Target: Maltose/galactoside acetyltransferase domain-containing protein (possibly a single domain of it)

Target sequence: MKRIKMKNNTTKFVWDGDNCVDKYTELIEQYYYDSKEERMEHKKEMESNGWNDSGQVKEMVSGSLMPGAKNPPVHVWFGSYYKTIRE

Starting nanobody, numbered sequentially along the chain: QVQLVESGGGLVQAGGSLRLSCAASGYTSGIIQIGWFRQAPGKEREGVAAMDWSGDDPLYADSVKGRFTISRDKGKNTVYLQMDSLKPEDTATYYCAALSRRPYDGLSLQWGQGTQVTVSS

Computed backbone of the complex, before any changes:
């Protein structure tokens, strides 16, 4: 079953000197999945609701490239979706 | 997505030297770590050397310490493995690997296609 990794929103302001010239909110939702099929089905659902798929389908959730590390890389099916809201 | 292309492999006699190159392209500003792995026939792929993308303190496998040196050229997004005092047991396919993160994304690992190093006695 899909699991929520993270949901976040961040409102950002863009300044030109003392003048605010832009304001927007970035929304991010990230998930882990048990299979490629579950990942691809959820992509369709998220895109139908106006989310953009970052395109990354697996995340390395543990392990290291450093020699001598005892943890082999572990990958999990992953989805990251984002959209921008403006007021 | 980072793309990695290894080069510099070949046939060399024991005691000789080779320098491997790994050219990184695509979204290279997200690279966090990069390293070299090797796999001999019938053996598991093993880490050889790695470094943080910004660090000056690389780490090496015990079997290559003092003989191999990892370094990078920020201007070209190229990582090198200088291999000195080569031994027949260093014979393997050598792979470059990068650990990276793009905005809005998670940590990802990319591999090159590998370059063959053969050390004859």
């Amino acid at each position: 079953m899909k699991r929520i990794k993270m949901k976040n929103n961040t409102t950002k302001f863009v300044w030109d000197g003392d003048n605010c010239v832009d304001k927007y909110t970035e929304l991010i939702e990230q998930y882990y999945y048990d299979s490629k099929e579950e990942r691809m089905e959820h992509k369709k659902e998220m895109e139908s609701n106006g989310w953009n798929d970052s395109g990354q389908v697996k995340e390395m959730v543990s392990g290291s490239l450093m020699p001598g590390a005892k943890n082999p890389p572990v990958h999990v099916w992953f989805g990251s979706y984002y959209k921008t809201i403006r007021e | 997505q980072v793309q990695l292309v290894e080069s510099g492999g070949g046939l060399v006699q024991a005691g000789g030297s080779l320098r491997l190159s790994c050219a990184a392209s695509g979204y290279t500003s997200g690279i966090i770590q990069i390293g070299w792995f090797r796999q001999a026939p019938g053996k598991e792929r093993e880490g050889v050397a790695a470094m943080d993308w910004s660090g000056d303190d690389p780490l090496y496998a015990d079997s290559v310490k003092g003989r191999f040196t990892i370094s990078r050229d920020k201007g070209k997004n190229t990582v090198y493995l200088q291999m000195d005092s080569l031994k027949p047991e260093d014979t393997a396919t050598y792979y470059c690997a990068a650990l990276s993160r793009r905005p809005y994304d998670g940590l990802s690992l990319q591999w090159g296609q590998g370059t063959q190093v053969t050390v004859s006695s």

All structures and outcomes here are computed predictions, not laboratory measurements.

## Trial 1

Q33E+L107R+S108M changed CDR1 and CDR3. Q33 had rested against target M66, L107 had made backbone hydrogen bonds with target Q56, E59 and M60, and S108 had grazed target Q56. The variant's predicted binding outperformed the starting design, making it the parent.

E33 hydrogen-bonded to target S64 and the L65 backbone, and M108 packed against target Q56. R107 kept the old bonds and added others to the target's M60 and G63 backbone. Pairing side chains with exposed loop backbone probably helped, outweighing binder L109's lost contacts with target P73 and H75.

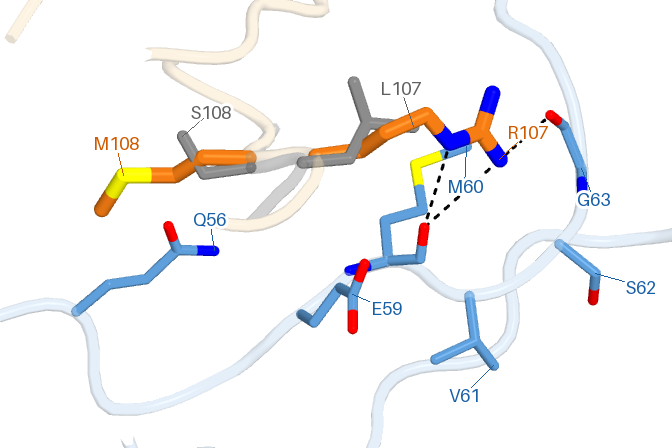
L107R and S108M near target Q56, E59, M60 and G63, with old side chains gray, new ones orange and target residues blue. Dashes in these pictures mark polar contacts in a single prediction; the text follows the consensus of the predictions, so the two can differ.

## Trial 2

E33P+Y104G+D105P replaced the glutamate at target S64 and L65, a tyrosine against target I28, and an aspartate hydrogen-bonded to target S54. The predicted result was much worse. No reliable binding arrangement emerged, perhaps because side-chain contacts were removed while two prolines constrained the backbone.

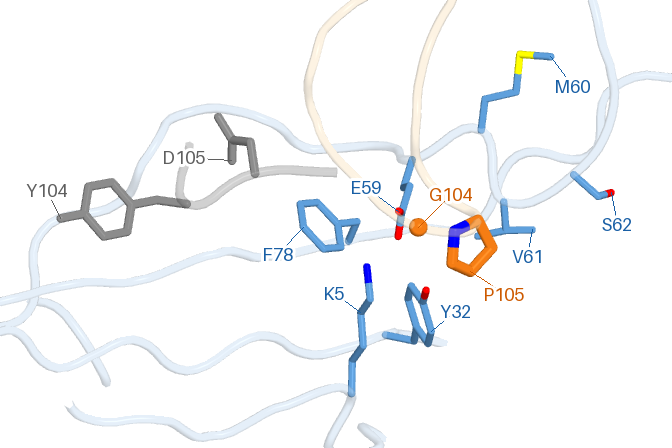
D105P and Y104G overlaid on the parent's pose, near target E59, M60 and F78.

## Trial 3

G106K+L109W enlarged two CDR3 residues. G106 had hydrogen-bonded through its backbone to target Q56, and L109 had lain against target M60. The variant was predicted to perform far worse than the parent, and its placement was uncertain. Lysine may have been repelled by target K5, or tryptophan may have been too bulky.

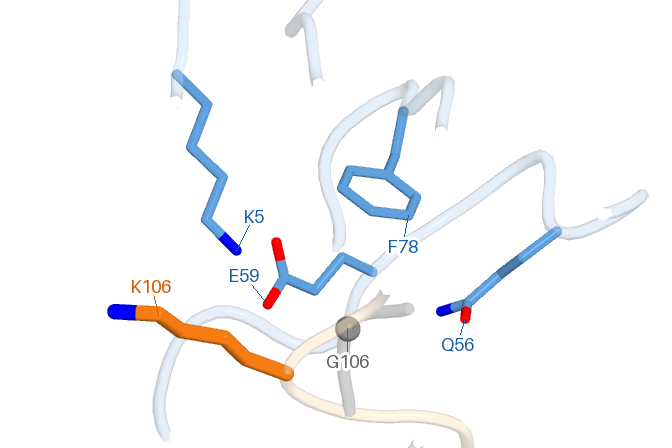
G106K overlaid on the parent's pose, near target K5, Q56, E59 and F78.

## Trial 4

A50F+D105G altered a CDR2 alanine touching target L65 and M66, and the aspartate contacting target S54 and Q56. Predicted binding went down. G105 only brushed the target. F50 reached target P67, but binder E33 lost its hold on target S64 and L65, suggesting that the ring displaced a useful interaction.

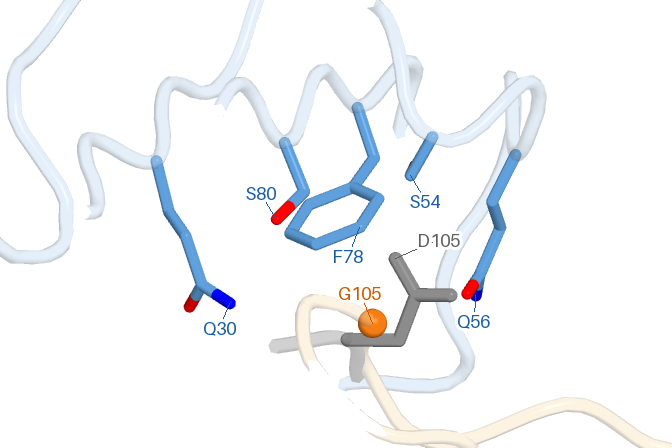
D105G near target Q30, S54, Q56, F78 and S80.

## Trial 5

G106R+M108S replaced two residues contacting target Q56, one through its backbone and one by packing. In the prediction, the variant underperformed the parent badly and found no dependable pose. Serine had occupied 108 in the starting design, so the long, positive side chain at 106 seemed the likelier cause.

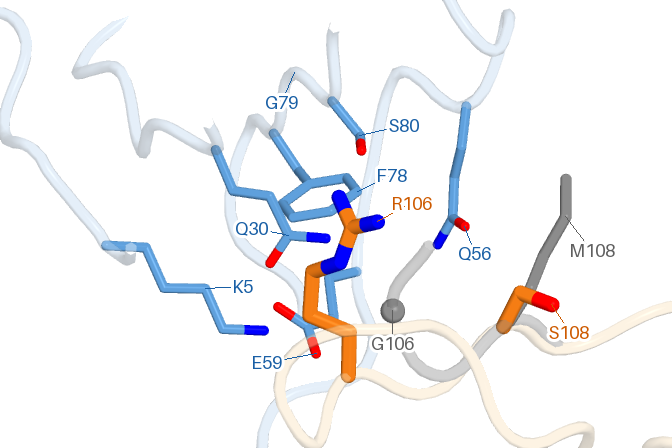
G106R and M108S overlaid on the parent's pose, near target K5, Q56 and E59.

## Trial 6

D52E+L99P changed a CDR2 aspartate that skimmed target M66 and a CDR3 leucine nestled against target M60 and L65. In short, the prediction was much worse, with no credible complex. Proline may have removed hydrophobic packing and distorted the base of CDR3.

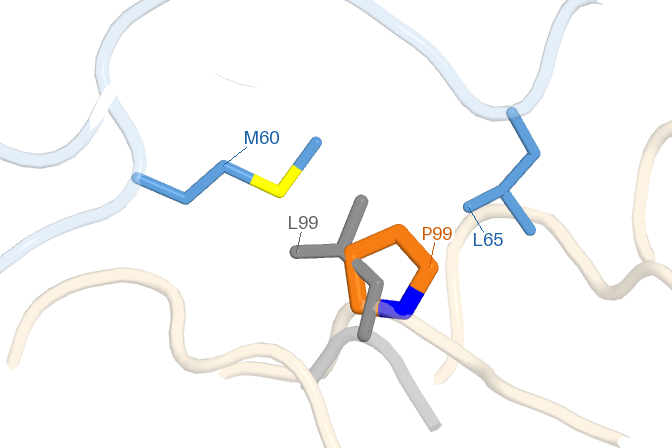
L99P beside target M60 and L65.

## Trial 7

D57A+D105G+G106R combined a CDR2 position lacking steady contact with two CDR3 positions touching target Q56. This form was predicted to perform far below the parent and could not be placed reliably. A positive residue at 106 was again the suspect, though it was not isolated.

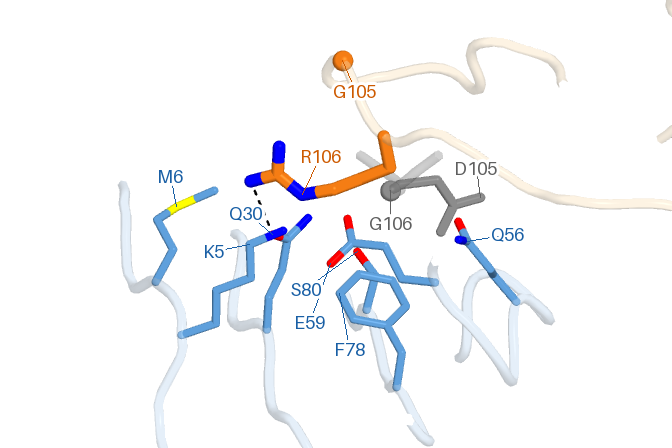
G106R and D105G near target K5, Q56, E59 and F78.

## Trial 8

E33D+Y104F+R107K made three conservative substitutions. E33 and R107 had bonded to the target's M60–L65 stretch, while Y104 had packed against target I28. Computed binding fell sharply.

F104 preserved the tyrosine's contacts. However, D33 scarcely reached target L65, K107 lost arginine's extra bonds to the target backbone, and binder A50 and L99 lost packing. Keeping the charges was apparently insufficient without glutamate's reach and arginine's branched hydrogen-bonding tip.

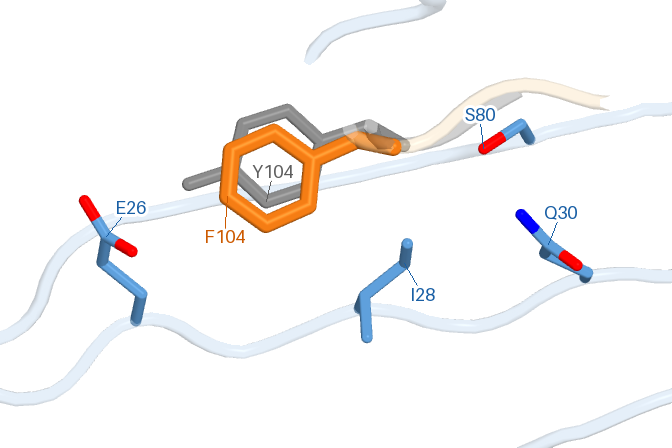
Y104F near target E26, I28, Q30 and S80.

## Trial 9

G106R+M108S+L109V changed the two residues flanking binder R107 at target Q56, plus the leucine against target M60. The variant's expected binding fell far short of the parent's. No trustworthy pose appeared, so shortening 109 had not rescued the pair from trial 5.

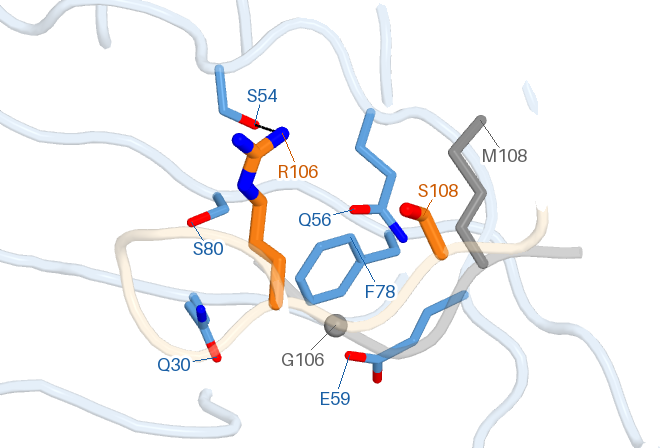
G106R and M108S near target Q56, E59 and F78.

## Trial 10

Y104I+L109V introduced two beta-branched side chains. Y104 had touched target I28 and made backbone hydrogen bonds to target Q30 and S80, while L109 had touched target M60. The prediction, in a word, was better, and this became the parent.

I104 kept both bonds and packed against target Y82, while V109 shifted to target L65. Compact hydrophobic groups may have fitted these surfaces more closely, although their separate contributions were unknown.

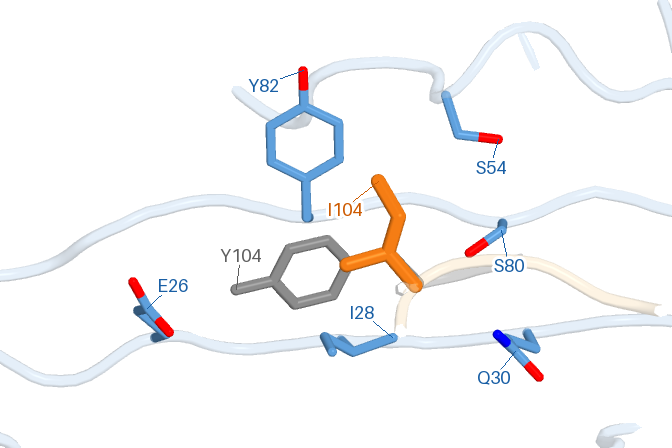
Y104I near target I28, Q30, S80 and Y82.

## Trial 11

D105G+M108A trimmed two side chains lying against target Q56, of which D105 also bonded to target S54. The variant was predicted to perform on a par with the parent, which was retained.

A108 still touched target Q56, while G105 made only glancing contacts. Binder E33 lost packing on target L65, and I104 lost its bond to target Q30. Neither trimmed side chain seemed essential, pointing to A50F as the likelier problem in trial 4.

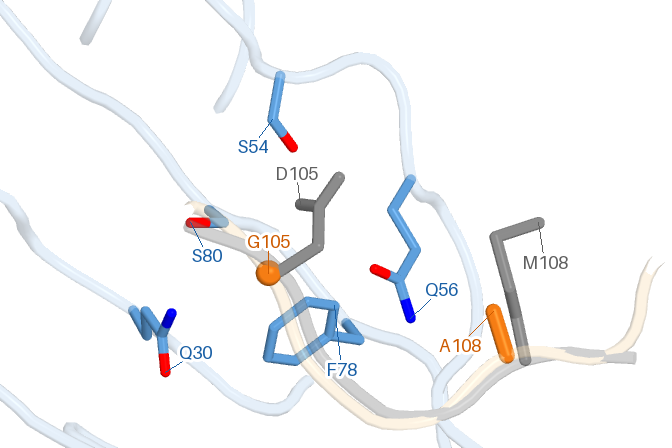
D105G and M108A near target S54, Q56 and F78.

## Trial 12

D105I+G106N replaced the aspartate bonded to target S54 and the glycine whose backbone bonded to target Q56. Predicted binding went up, and the variant became the parent.

I105 packed against target Q56. N106 kept the backbone bond and added packing and a hydrogen bond with target E59, suggesting that a modest, neutral amide suited this spot. Binder R107 and V109 gained packing on target M60, and L59 on target P67. These gains apparently outweighed the bonds lost to target Q30, S54, Q56 and E59 from binder positions 104, 105 and 107.

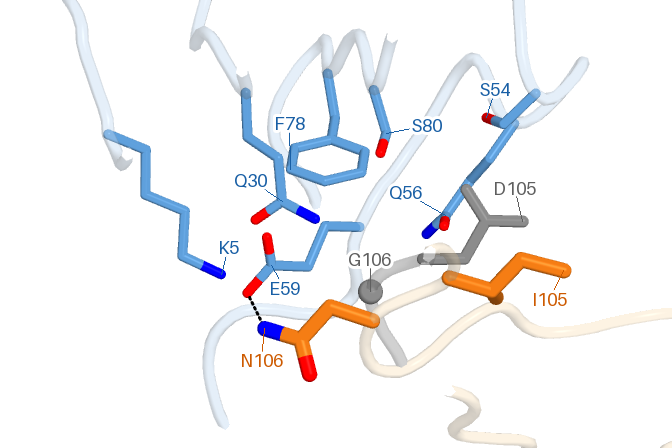
G106N and D105I near target S54, Q56 and E59.

## Trial 13

A50K+M51K+N106D introduced three charges. A50 had packed against target L65 and M66, M51 had grazed target M66, and N106 had bonded to target E59. The variant greatly underperformed the parent in prediction, with no well-defined pose. Lysine beside a hydrophobic loop and aspartate beside a glutamate were both plausible causes.

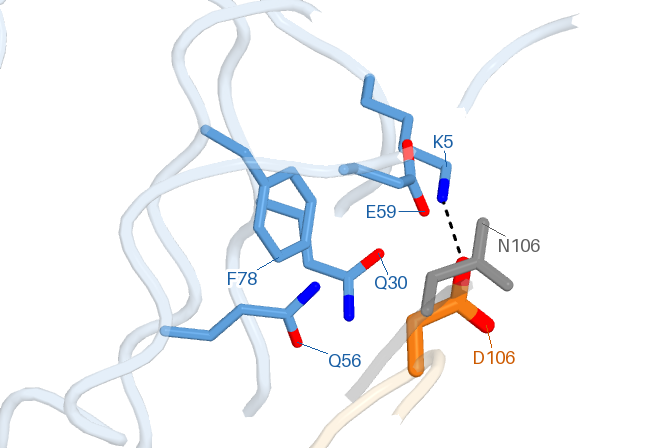
N106D near target K5, Q56 and E59.

## Trial 14

E33L+M108S replaced the glutamate bonded to the target's L65 backbone and the methionine against target Q56. The computed verdict was much worse, and the pose was unresolved. Since 108 had tolerated alanine, leucine's inability to make the hydrogen bond was the likelier explanation.

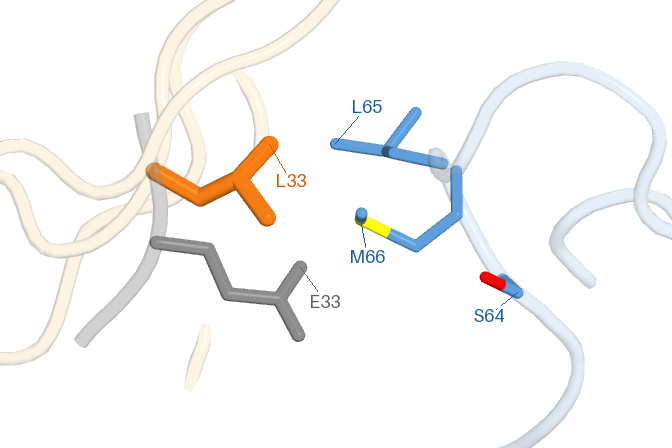
E33L beside target S64, L65 and M66.

## Trial 15

E33T+L59W altered the same glutamate and a CDR2 leucine lying against target M66 and P67. This form was predicted to perform much worse than the parent, without a convincing placement. Threonine was probably too short to replace glutamate, and tryptophan may have crowded the target loop.

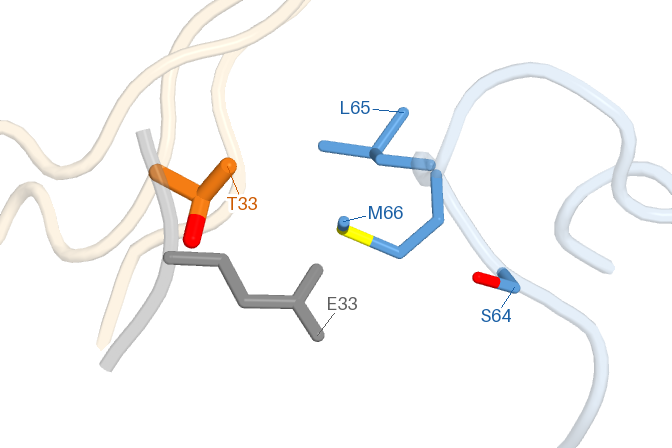
E33T beside target S64, L65 and M66.

## Trial 16

A98G+I105V+R107P changed three CDR3 residues. A98 had brushed target L65, I105 had touched target Q56, and R107 had bonded to the target's M60 and G63 backbone. Expected binding dropped steeply, leaving no reliable complex. Proline was the main suspect, since it lacks both arginine's side-chain donors and a backbone NH.

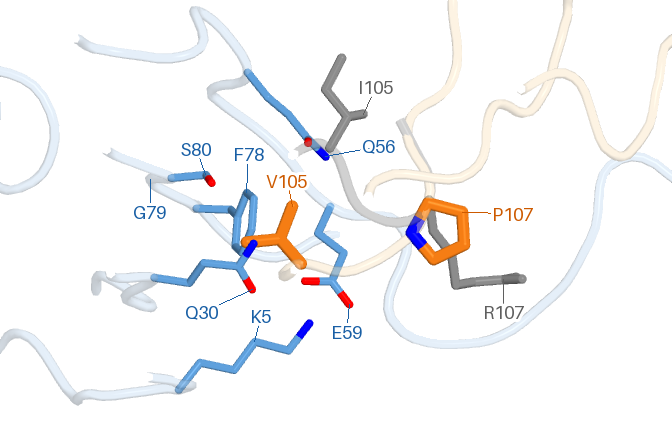
R107P and I105V overlaid on the parent's pose, near target Q56, E59 and F78.

## Trial 17

E33L+V109L replaced the glutamate at target S64–M66 and the valine against target M60 and L65. The variant's modelled binding lagged far behind the parent's, and its position was uncertain. Earlier parents had carried L109, so suspicion again fell on losing E33.

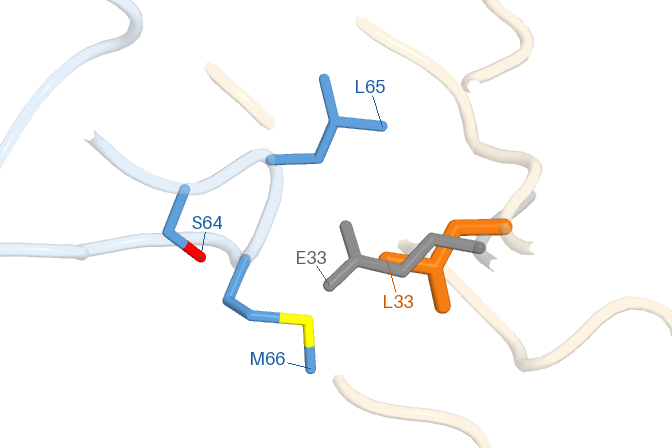
E33L near target S64, L65 and M66.

## Trial 18

D57G+A97F+R107K changed an aspartate without steady contact, an alanine grazing target L65, and the arginine bonded to target M60 and G63. The prediction came out much worse.

G57 brushed target M66, and F97 packed against target L65, but binder E33 lost contact with target S64 and L65. K107 kept the backbone pairing with target M60 and gained a backbone bond to target Q56, yet lacked arginine's extra bonds, as in trial 8. That loss, or crowding by phenylalanine, may have loosened the target loop.

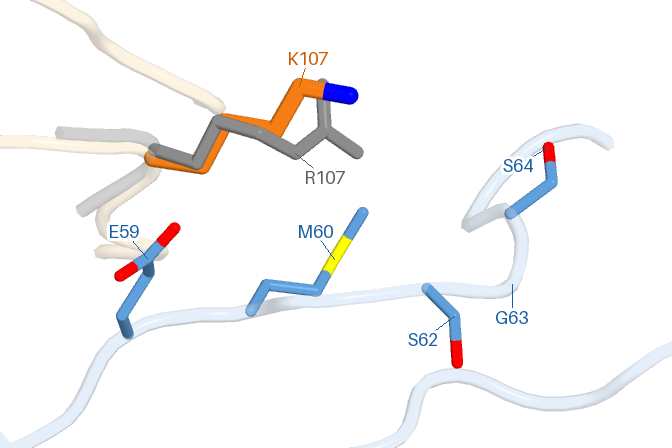
R107K near target E59, M60, G63 and S64.

## Final design

The best design came from trial 12 and carried Q33E+Y104I+D105I+G106N+L107R+S108M+L109V. Its predicted binding was far better than the start's, with moderate confidence in the interface.

Final sequence: QVQLVESGGGLVQAGGSLRLSCAASGYTSGIIEIGWFRQAPGKEREGVAAMDWSGDDPLYADSVKGRFTISRDKGKNTVYLQMDSLKPEDTATYYCAALSRRPIINRMVQWGQGTQVTVSS

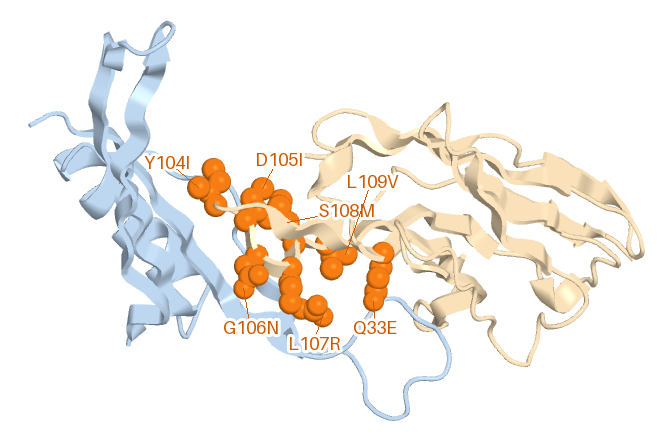
The final complex, with the target pale blue, the binder pale orange and side chains changed from the start as orange spheres.

## What the target wants

The predictions favored hydrogen bonds to the backbone of the target's M60–L65 stretch, supplied by binder E33 and R107. Every later variant that replaced either fared far worse, though always alongside other substitutions. Around these, binder F37, A50, L59, L99 and V109 provided hydrophobic cover for target M60, L65, M66 and P67.

Along the target's strands, the predictions favored a compact hydrophobic residue at binder position 104, against target I28 and Y82, and a neutral amide at 106, facing target E59. Binder positions 105 and 108 were more forgiving, with isoleucine and methionine resting against target Q56.

The predictions argued against charge at binder position 106, lysine in place of R107, prolines in the contacting loops, and added bulk or positive charge around target L65 and M66.